Researcher: The target is an acetyltransferase: MSKRQRTALVPATCSRRSARTQQTKTATTSRRHGPIAIRAARATDGSIIARFNREMALETEGRRLGPQRVRRGVKALLADAAKGTYYVAESGGEVIGQLLITYEWSDWRNGNFWWIQSVFVAPDWRGRGVFKVLHAHVERLAQKRKDVCGVRLYVDAHNTKAKEVYARLGLRATHYELWETDFVLGR

The starting design is an 86-residue minibinder: MRVNVDELSPEGQELFEIMEELSGIRRRLSKIQDAIDRALDEVEKKTGDKEIERRLYALDEEVFAVRFSVYEAWFEVYERFARVIS

Folding the sequences together gives this model.
Amino acid sequence: MSKRQRTALVPATCSRRSARTQQTKTATTSRRHGPIAIRAARATDGSIIARFNREMALETEGRRLGPQRVRRGVKALLADAAKGTYYVAESGGEVIGQLLITYEWSDWRNGNFWWIQSVFVAPDWRGRGVFKVLHAHVERLAQKRKDVCGVRLYVDAHNTKAKEVYARLGLRATHYELWETDFVLGR
Amino acid sequence: MRVNVDELSPEGQELFEIMEELSGIRRRLSKIQDAIDRALDEVEKKTGDKEIERRLYALDEEVFAVRFSVYEAWFEVYERFARVIS
């Protein structure tokens, strides 16, 4: 009966354990923090993306994801646009952040919701607006498309700081709760 | 937002330098994981040898754990640094 309730959550955005996620302001020197560019991920980004996903799960949920399953899952997604698209933030040739877009068809709206998932920003880049730039990029793309009916994400119910960020970005809570049976992580 | 390192107190400069060293260590460990990933690609493509794959995944998990511990140390230094410059 050990870990089933903690294993089903979609990863939180800019967070570590609760206390650490609240310290997003940076005081580090500008010598390492050049301009940020956003792009769709390439197959050669698979290693850093899988690493970020594992770091995110450990940091936010205390969960150690299996490296083989994550690596294969990331490679499968990068090879098939129907599964989704990773976007990466780059500075000085280094990938410093990411998010994943996946798709949900809405028969009621005759369009796709874009789901923002797997958000991660490298620790020494936090508090510098990396997520805001990533989000602005994908929102701009979504708004240009007639077949996109909206944007969704999950947020941990107790993560009030993340909810405040999302509200400022134009997202609103719904009345639905997420319920699931997890055949892989939730045993 | 940004801080001029030369204007920091001696304690602030020391803490900043420690954070930079730890970030450098994390980047080097990331390169090691990239090399392991390339090795996994080669094994999977060439032989499919499951024992070699298992050993490479075990090695990657060890490097990942060390890299995460380095991040945790970095964060402890960052918390002290943030208090010193506040």
């Amino acid at each position: 009966m050990s870990k089933r309730q903690r294993t089903a959550l979609v990863p939180a955005t800019c967070s570590r354990r609760s206390a650490r996620t609240q310290q997003t302001k940076t005081a580090t020197t500008s010598r390492r923090h050049g301009p940020i560019a956003i792009r769709a991920a390439r197959a050669t980004d698979g290693s850093i993306i899988a690493r970020f996903n594992r770091e995110m799960a450990l940091e936010t949920e205390g969960r150690r994801l299996g490296p083989q399953r994550v690596r294969r899952g990331v490679k499968a997604l990068l090879a098939d646009a129907a599964k989704g698209t990773y976007y990466v933030a780059e500075s000085g040739g280094e990938v410093i952040g990411q998010l994943l877009i996946t798709y949900e068809w809405s028969d009621w709206r005759n369009g796709n919701f874009w789901w923002i998932q797997s958000v991660f920003v490298a620790p020494d880049w936090r508090g510098r607006g990396v997520f805001k730039v990533l989000h602005a990029h994908v929102e701009r793309l979504a708004q240009k498309r007639k077949d996109v009916c909206g944007v969704r994400l999950y947020v941990d119910a107790h993560n009030t700081k993340a909810k405040e960020v999302y509200a400022r970005l134009g997202l609103r809570a719904t009345h639905y709760e997420l319920w699931e049976t997890d055949f892989v992580l939730g045993r | 937002m940004r801080v001029n390192v030369d204007e920091l107190s001696p304690e602030g400069q020391e803490l900043f330098e420690i954070m930079e060293e730890l970030s450098g260590i994390r980047r080097r460990l990331s390169k090691i994981q990239d090399a392991i990933d390339r090795a996994l690609d080669e094994v999977e493509k060439k032989t499919g040898d499951k024992e070699i794959e298992r050993r490479l995944y075990a090695l990657d998990e060890e490097v990942f754990a060390v890299r995460f511990s380095v991040y945790e140390a970095w964060f402890e230094v960052y918390e002290r640094f943030a208090r010193v410059i506040s």

How does it sit?

Modeller: Two helices meet the target. On the first, D34, D37, D41 and E44 pair with the target's basic R51, R71 and K75. On the second, Y57, F64 and F68 lie along target helices, while Y71 and W74 reach the target loop around P123. The structures and binding effects here, however plausible, are computed rather than measured.

Researcher: Does the binder swap F16W improve recognition of the target?

Modeller: No, predicted recognition is essentially unaffected. Either ring at this first-helix position rests against target T29. The pose shifts and binder M1 and Y78 pick up contacts, without evident benefit, so F16 stays.

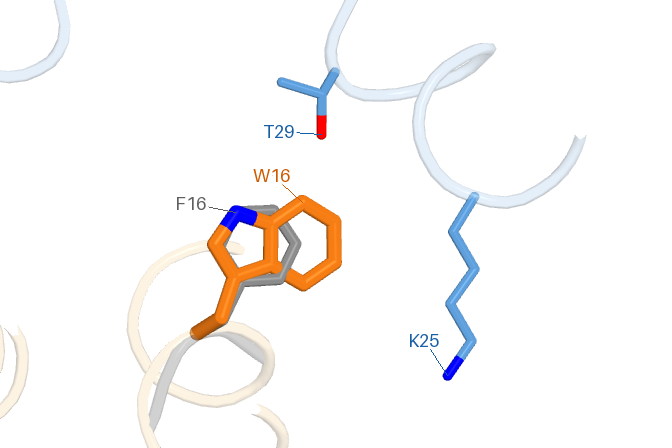
F16W near target K25 and T29, with the old binder laid onto the new pose, the old side chain gray, the new orange and target residues blue. These views use one predicted model apiece and draw its polar contacts as dashes; the description keeps to bonds found in a majority of the models.

Researcher: Any binding penalty from I85F?

Modeller: None is predicted, and no bonus either. At the end of the second helix, neither side chain keeps hold of the target, so the swap is dropped.

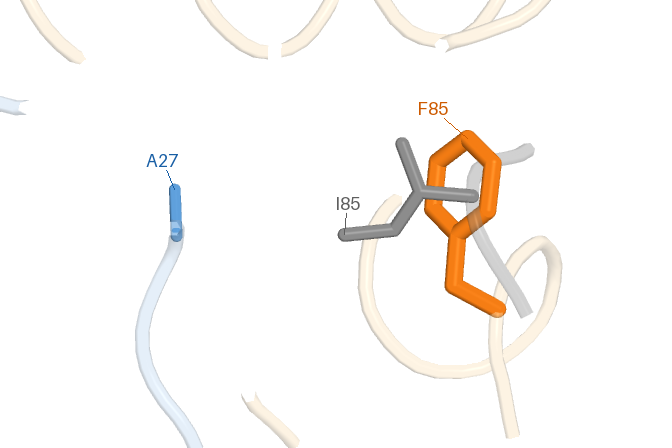
I85F with target A27.

Researcher: Should F75K be considered a gain-of-binding candidate?

Modeller: Yes, it gains predicted binding. The second-helix phenylalanine leans on target R20, whereas lysine has no lasting partner in the shifted pose. The contacts don't explain the gain, though a flexible, charged side chain may suit this spot better than a ring. This becomes the best design so far, and K75 carries forward.

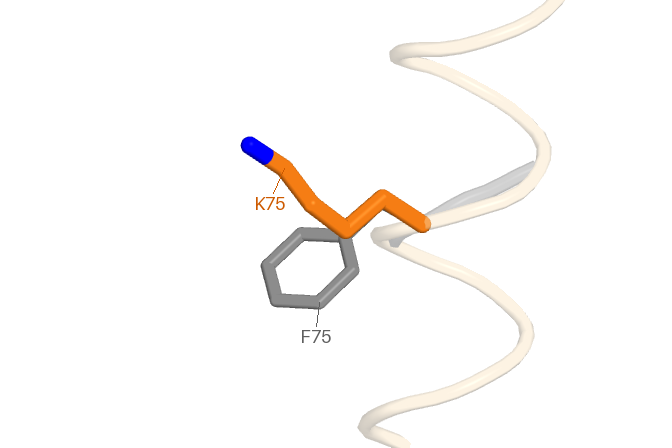
F75K, with the old binder laid onto the new pose and no target residue near enough to draw.

Researcher: Does binding rise after S30N?

Modeller: No, computed binding stays flat. Serine in the first helix makes a backbone hydrogen bond with target R51; asparagine also hydrogen-bonds to that arginine and lies against it. The trade seems even, and S30 remains.

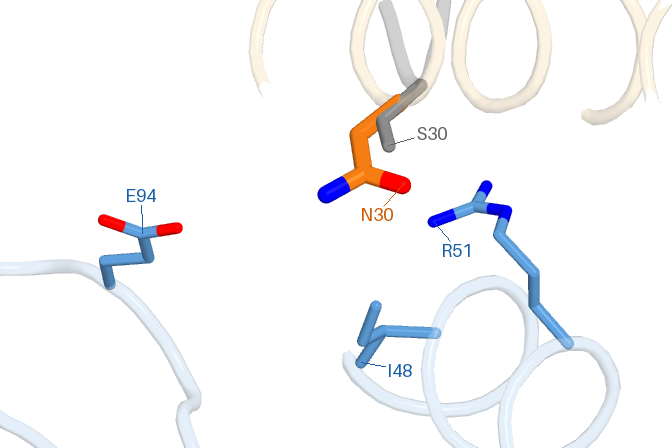
S30N among target I48, R51 and E94.

Researcher: Does D34N improve complementarity at the interface?

Modeller: No, predicted binding worsens. This first-helix aspartate hydrogen-bonds to target S47 and forms a salt bridge with target R51. Asparagine, similar in shape but neutral, manages only a hydrogen bond to R51, suggesting that the charge matters. Binder E20 also loses its bridge to target R32. D34 stays.

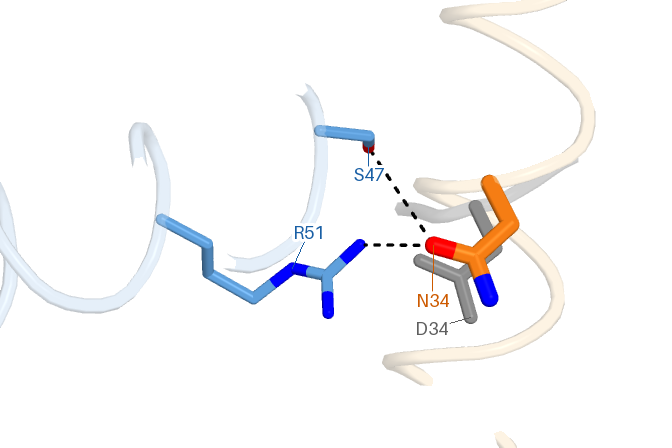
D34N beside target S47 and R51.

Researcher: Briefly, how does D37L change binding?

Modeller: It sharply erodes predicted binding and is discarded. D37, a turn further along, nestles against target S47 and holds target R71 through a salt bridge and a backbone hydrogen bond. With leucine, no reliable pose emerges, plausibly because a hydrocarbon cannot balance the arginine's charge.

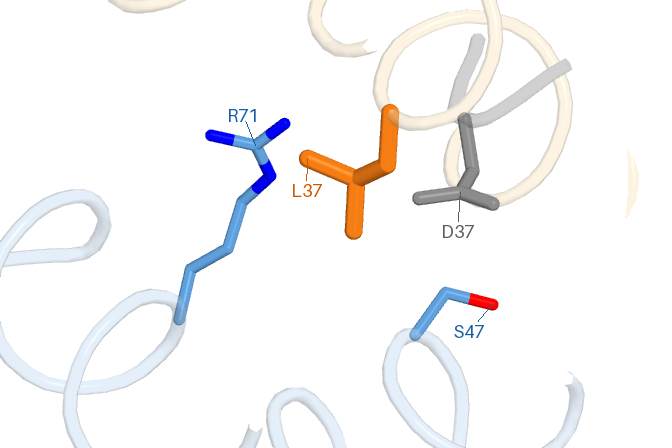
D37L with target S47 and R71.

Researcher: Do K75W and R80E together improve recognition?

Modeller: No, modelled recognition worsens, and neither is kept. Both lie in the second helix. Tryptophan settles against target R17 where lysine had no regular contact, while position 80 stays unengaged. This fits an aromatic being less suitable at 75, but R80E could contribute.

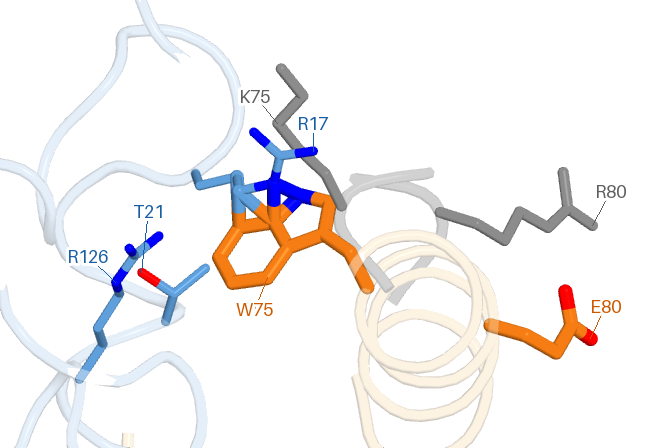
K75W and R80E with target R17, T21 and R126.

Researcher: Any binding penalty from M1D with Y57D?

Modeller: Yes, a large predicted penalty, so both are dropped. Loop residue M1 only grazes the target, but Y57 lies against target P67, Q68 and R71 and hydrogen-bonds to R71. The candidate cannot be placed with confidence. Losing the tyrosine ring is the likelier cause, although the swaps aren't separated.

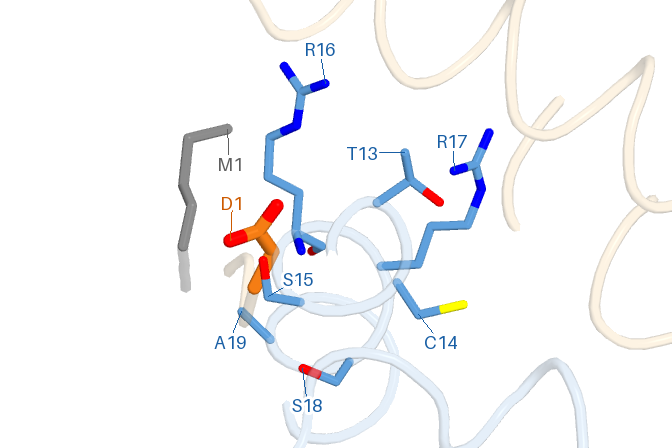
M1D near target S15, R16 and A19, with the candidate laid onto the earlier pose.

Researcher: Does R2L count as a gain of binding?

Modeller: No, it is predicted to be neutral. In the binder's opening loop, arginine brushes target A19 and Q22, and leucine brushes target S15. Such glancing contacts probably offer little, and R2 stays.

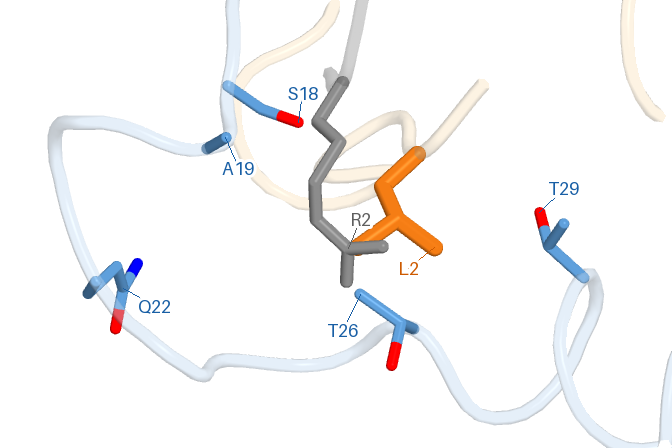
R2L with target S18, A19 and Q22.

Researcher: Tell me whether binding rises after F68R with Y78L.

Modeller: No, expected binding stays level, and neither second-helix swap is adopted. F68 covers target E55, L58 and E59; arginine retains only L58. Y78 hydrogen-bonds to the backbone of target T13 and C14, whereas leucine rests on target P11. Binder E61 gains salt bridges to target R54 and R64, while binder R26 loses its bridge to target E55, so gains and losses may cancel.

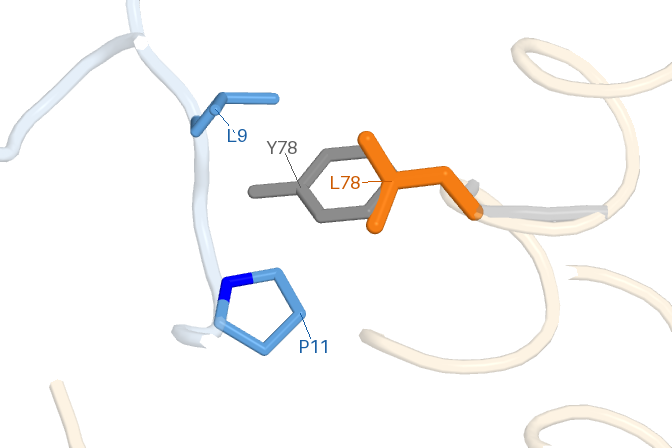
Y78L near target L9 and P11, with the old binder laid onto the new pose.

Researcher: Does R26K make the interface more complementary?

Modeller: No, computed binding worsens, so R26 stays. This first-helix arginine pairs with target E55 and presses on target P123; lysine merely skims P123. Both are positive, so arginine's longer reach and broad, flat tip may be what count.

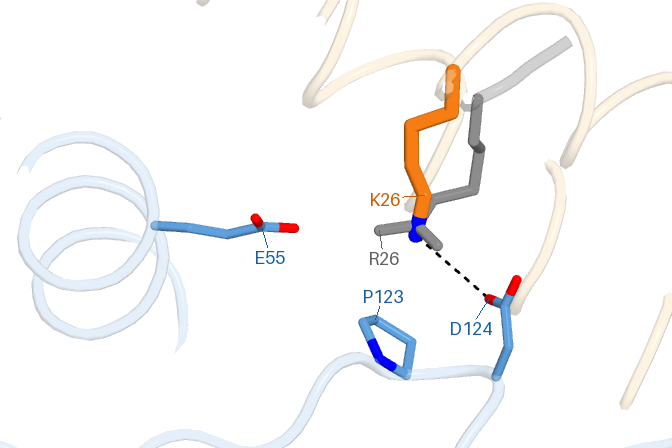
R26K with target E55, P123 and D124.

Researcher: What do V3W and R67D do to binding?

Modeller: They severely erode modelled binding, and both are set aside. Loop residue V3 hardly meets target A19, while R67 in the second helix bridges to target E55 and lies against target R51 despite their like charges. The candidate has no dependable pose. Aspartate might repel E55, but the bulky tryptophan could also interfere.

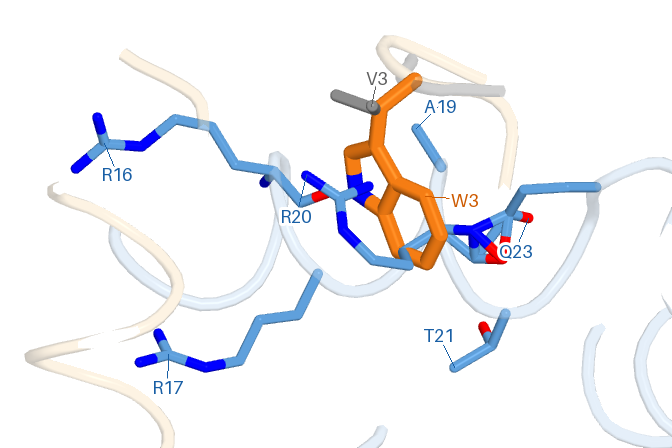
V3W near target R17, A19 and R20, with the candidate laid onto the earlier pose.

Researcher: Does D60E with Y78L confer better recognition?

Modeller: No, predicted recognition is about the same. Either acid at second-helix position 60 pairs with target R54, and L78 again exchanges tyrosine's hydrogen bonds for contact with target P11. Binder E20 and R26 lose salt bridges, while binder E17 gains one to target R6. Neither swap carries forward.

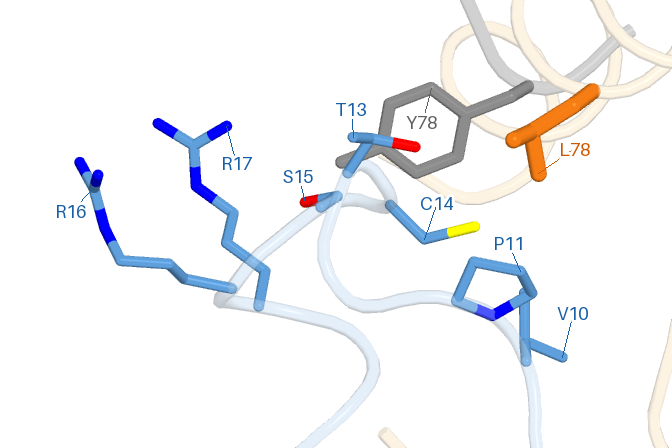
Y78L with target P11, T13, C14 and R17.

Researcher: Is there a binding penalty from E20T with L40F?

Modeller: Yes, a heavy one is predicted, so both first-helix swaps are dropped. Threonine gives up the salt bridge to target R32, and phenylalanine scarcely touches target R71, where leucine fits closely. Binder S30, D34 and D37 lose hydrogen bonds, although D37 gains a bridge to target R51. The larger ring may unseat this helix, but neither swap is tested alone.

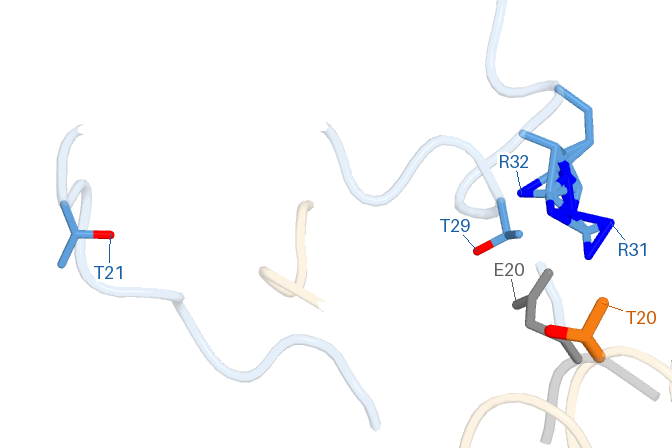
E20T with target T29, R31 and R32.

Researcher: Should R26K with I85M be considered a gain-of-binding candidate?

Modeller: No, it shows a large loss of predicted binding and isn't kept. K26 pairs with target D124 instead of E55, position 85 remains free, and binder S30, D34 and D37 again lose hydrogen bonds as the pose shifts. R26K is already unfavorable alone; why the pair fares so poorly is unclear.

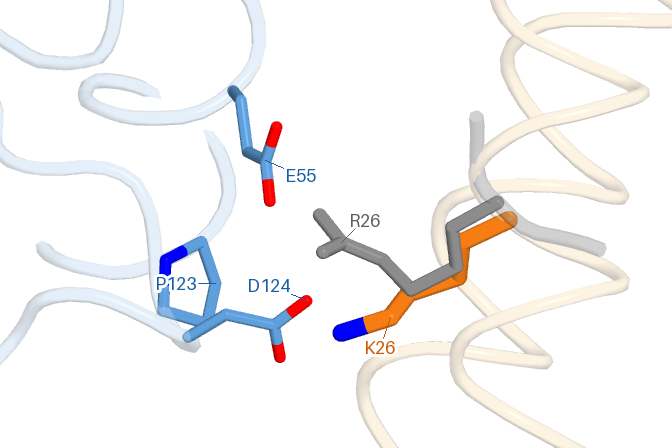
R26K beside target E55, P123 and D124.

Researcher: Does binding rise after E53Q with W74M?

Modeller: No, it is predicted to fall, and both second-helix swaps are left behind. Position 53 goes from brushing target R72 to brushing target Q68. Methionine meets target P123 and D124 just as tryptophan does, and binder Y71 and K75 even gain contacts. The contacts don't explain the fall; losing a broad ring or a negative charge might.

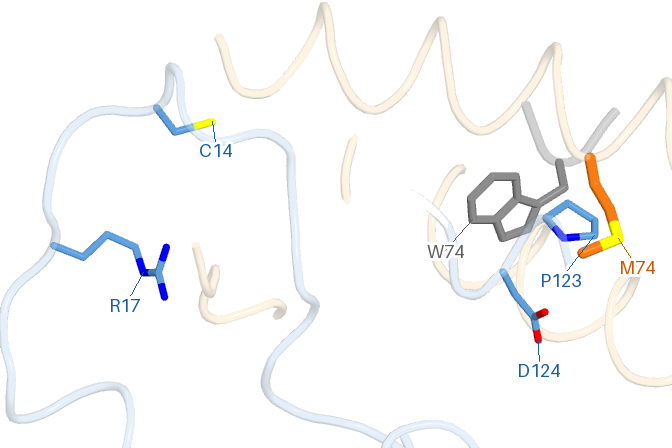
W74M with target C14, R17, P123 and D124.

Researcher: Do E17D and Y71I improve complementarity?

Modeller: Yes, predicted binding improves, and both carry forward. First-helix position 17 has no stable partner with either acid. Y71 hydrogen-bonds to target E59 and R126, whereas the smaller isoleucine sits against target E55. In the shifted pose, binder K75 bridges to target E59 and rests on P123, while binder R26 leaves target E55 and P123. Removing the ring may make room for K75, but neither swap can be credited alone.

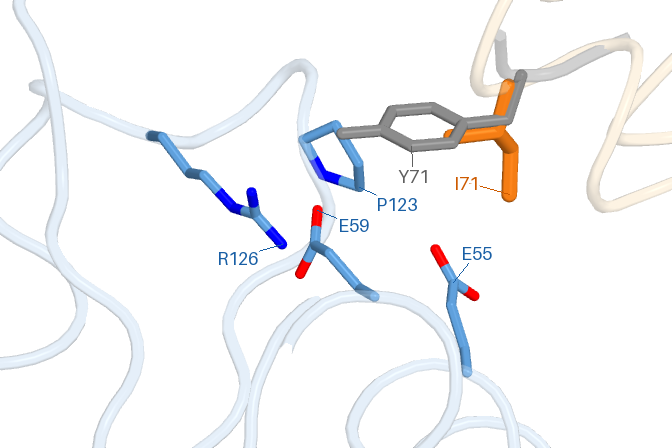
Y71I among target E55, E59, P123 and R126.

Researcher: Which design is best overall?

Modeller: The one carrying E17D, Y71I and F75K. It has a confidently modelled interface and is predicted to bind far better than the start: MRVNVDELSPEGQELFDIMEELSGIRRRLSKIQDAIDRALDEVEKKTGDKEIERRLYALDEEVFAVRFSVIEAWKEVYERFARVIS

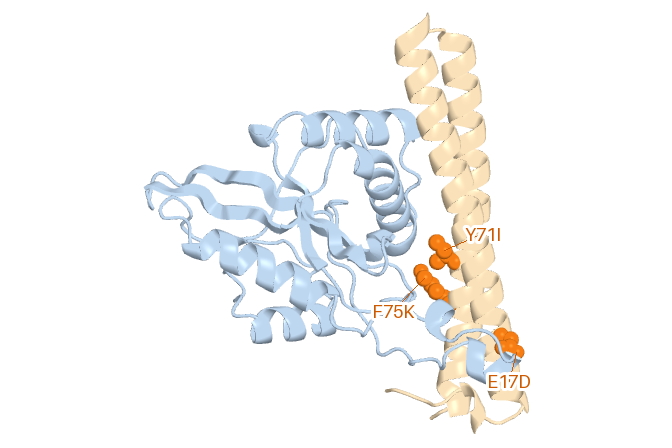
The final complex, with the target pale blue, the binder pale orange and the changed side chains as orange spheres.

Researcher: So what does this target want from a binder?

Modeller: The predictions favor an acidic first-helix face against target R51, R71 and K75. The clearest evidence is for binder D34 and D37; D41 and E44 form similar bridges but are untested. Arginine is favored over lysine at binder position 26, though its partner can change, ending as target D124.

Paired swaps suggest, less firmly, keeping the binder's acidic E20, aliphatic L40, basic R67 and aromatic Y57 and W74. Near target E55, E59 and P123, the predictions favor lysine at 75 and, tentatively, isoleucine at 71. They argue against neutralizing D34 or D37 and against aromatics at 75, while the swaps at binder positions 2, 16, 30, 60, 68 and 78 offer no clear benefit.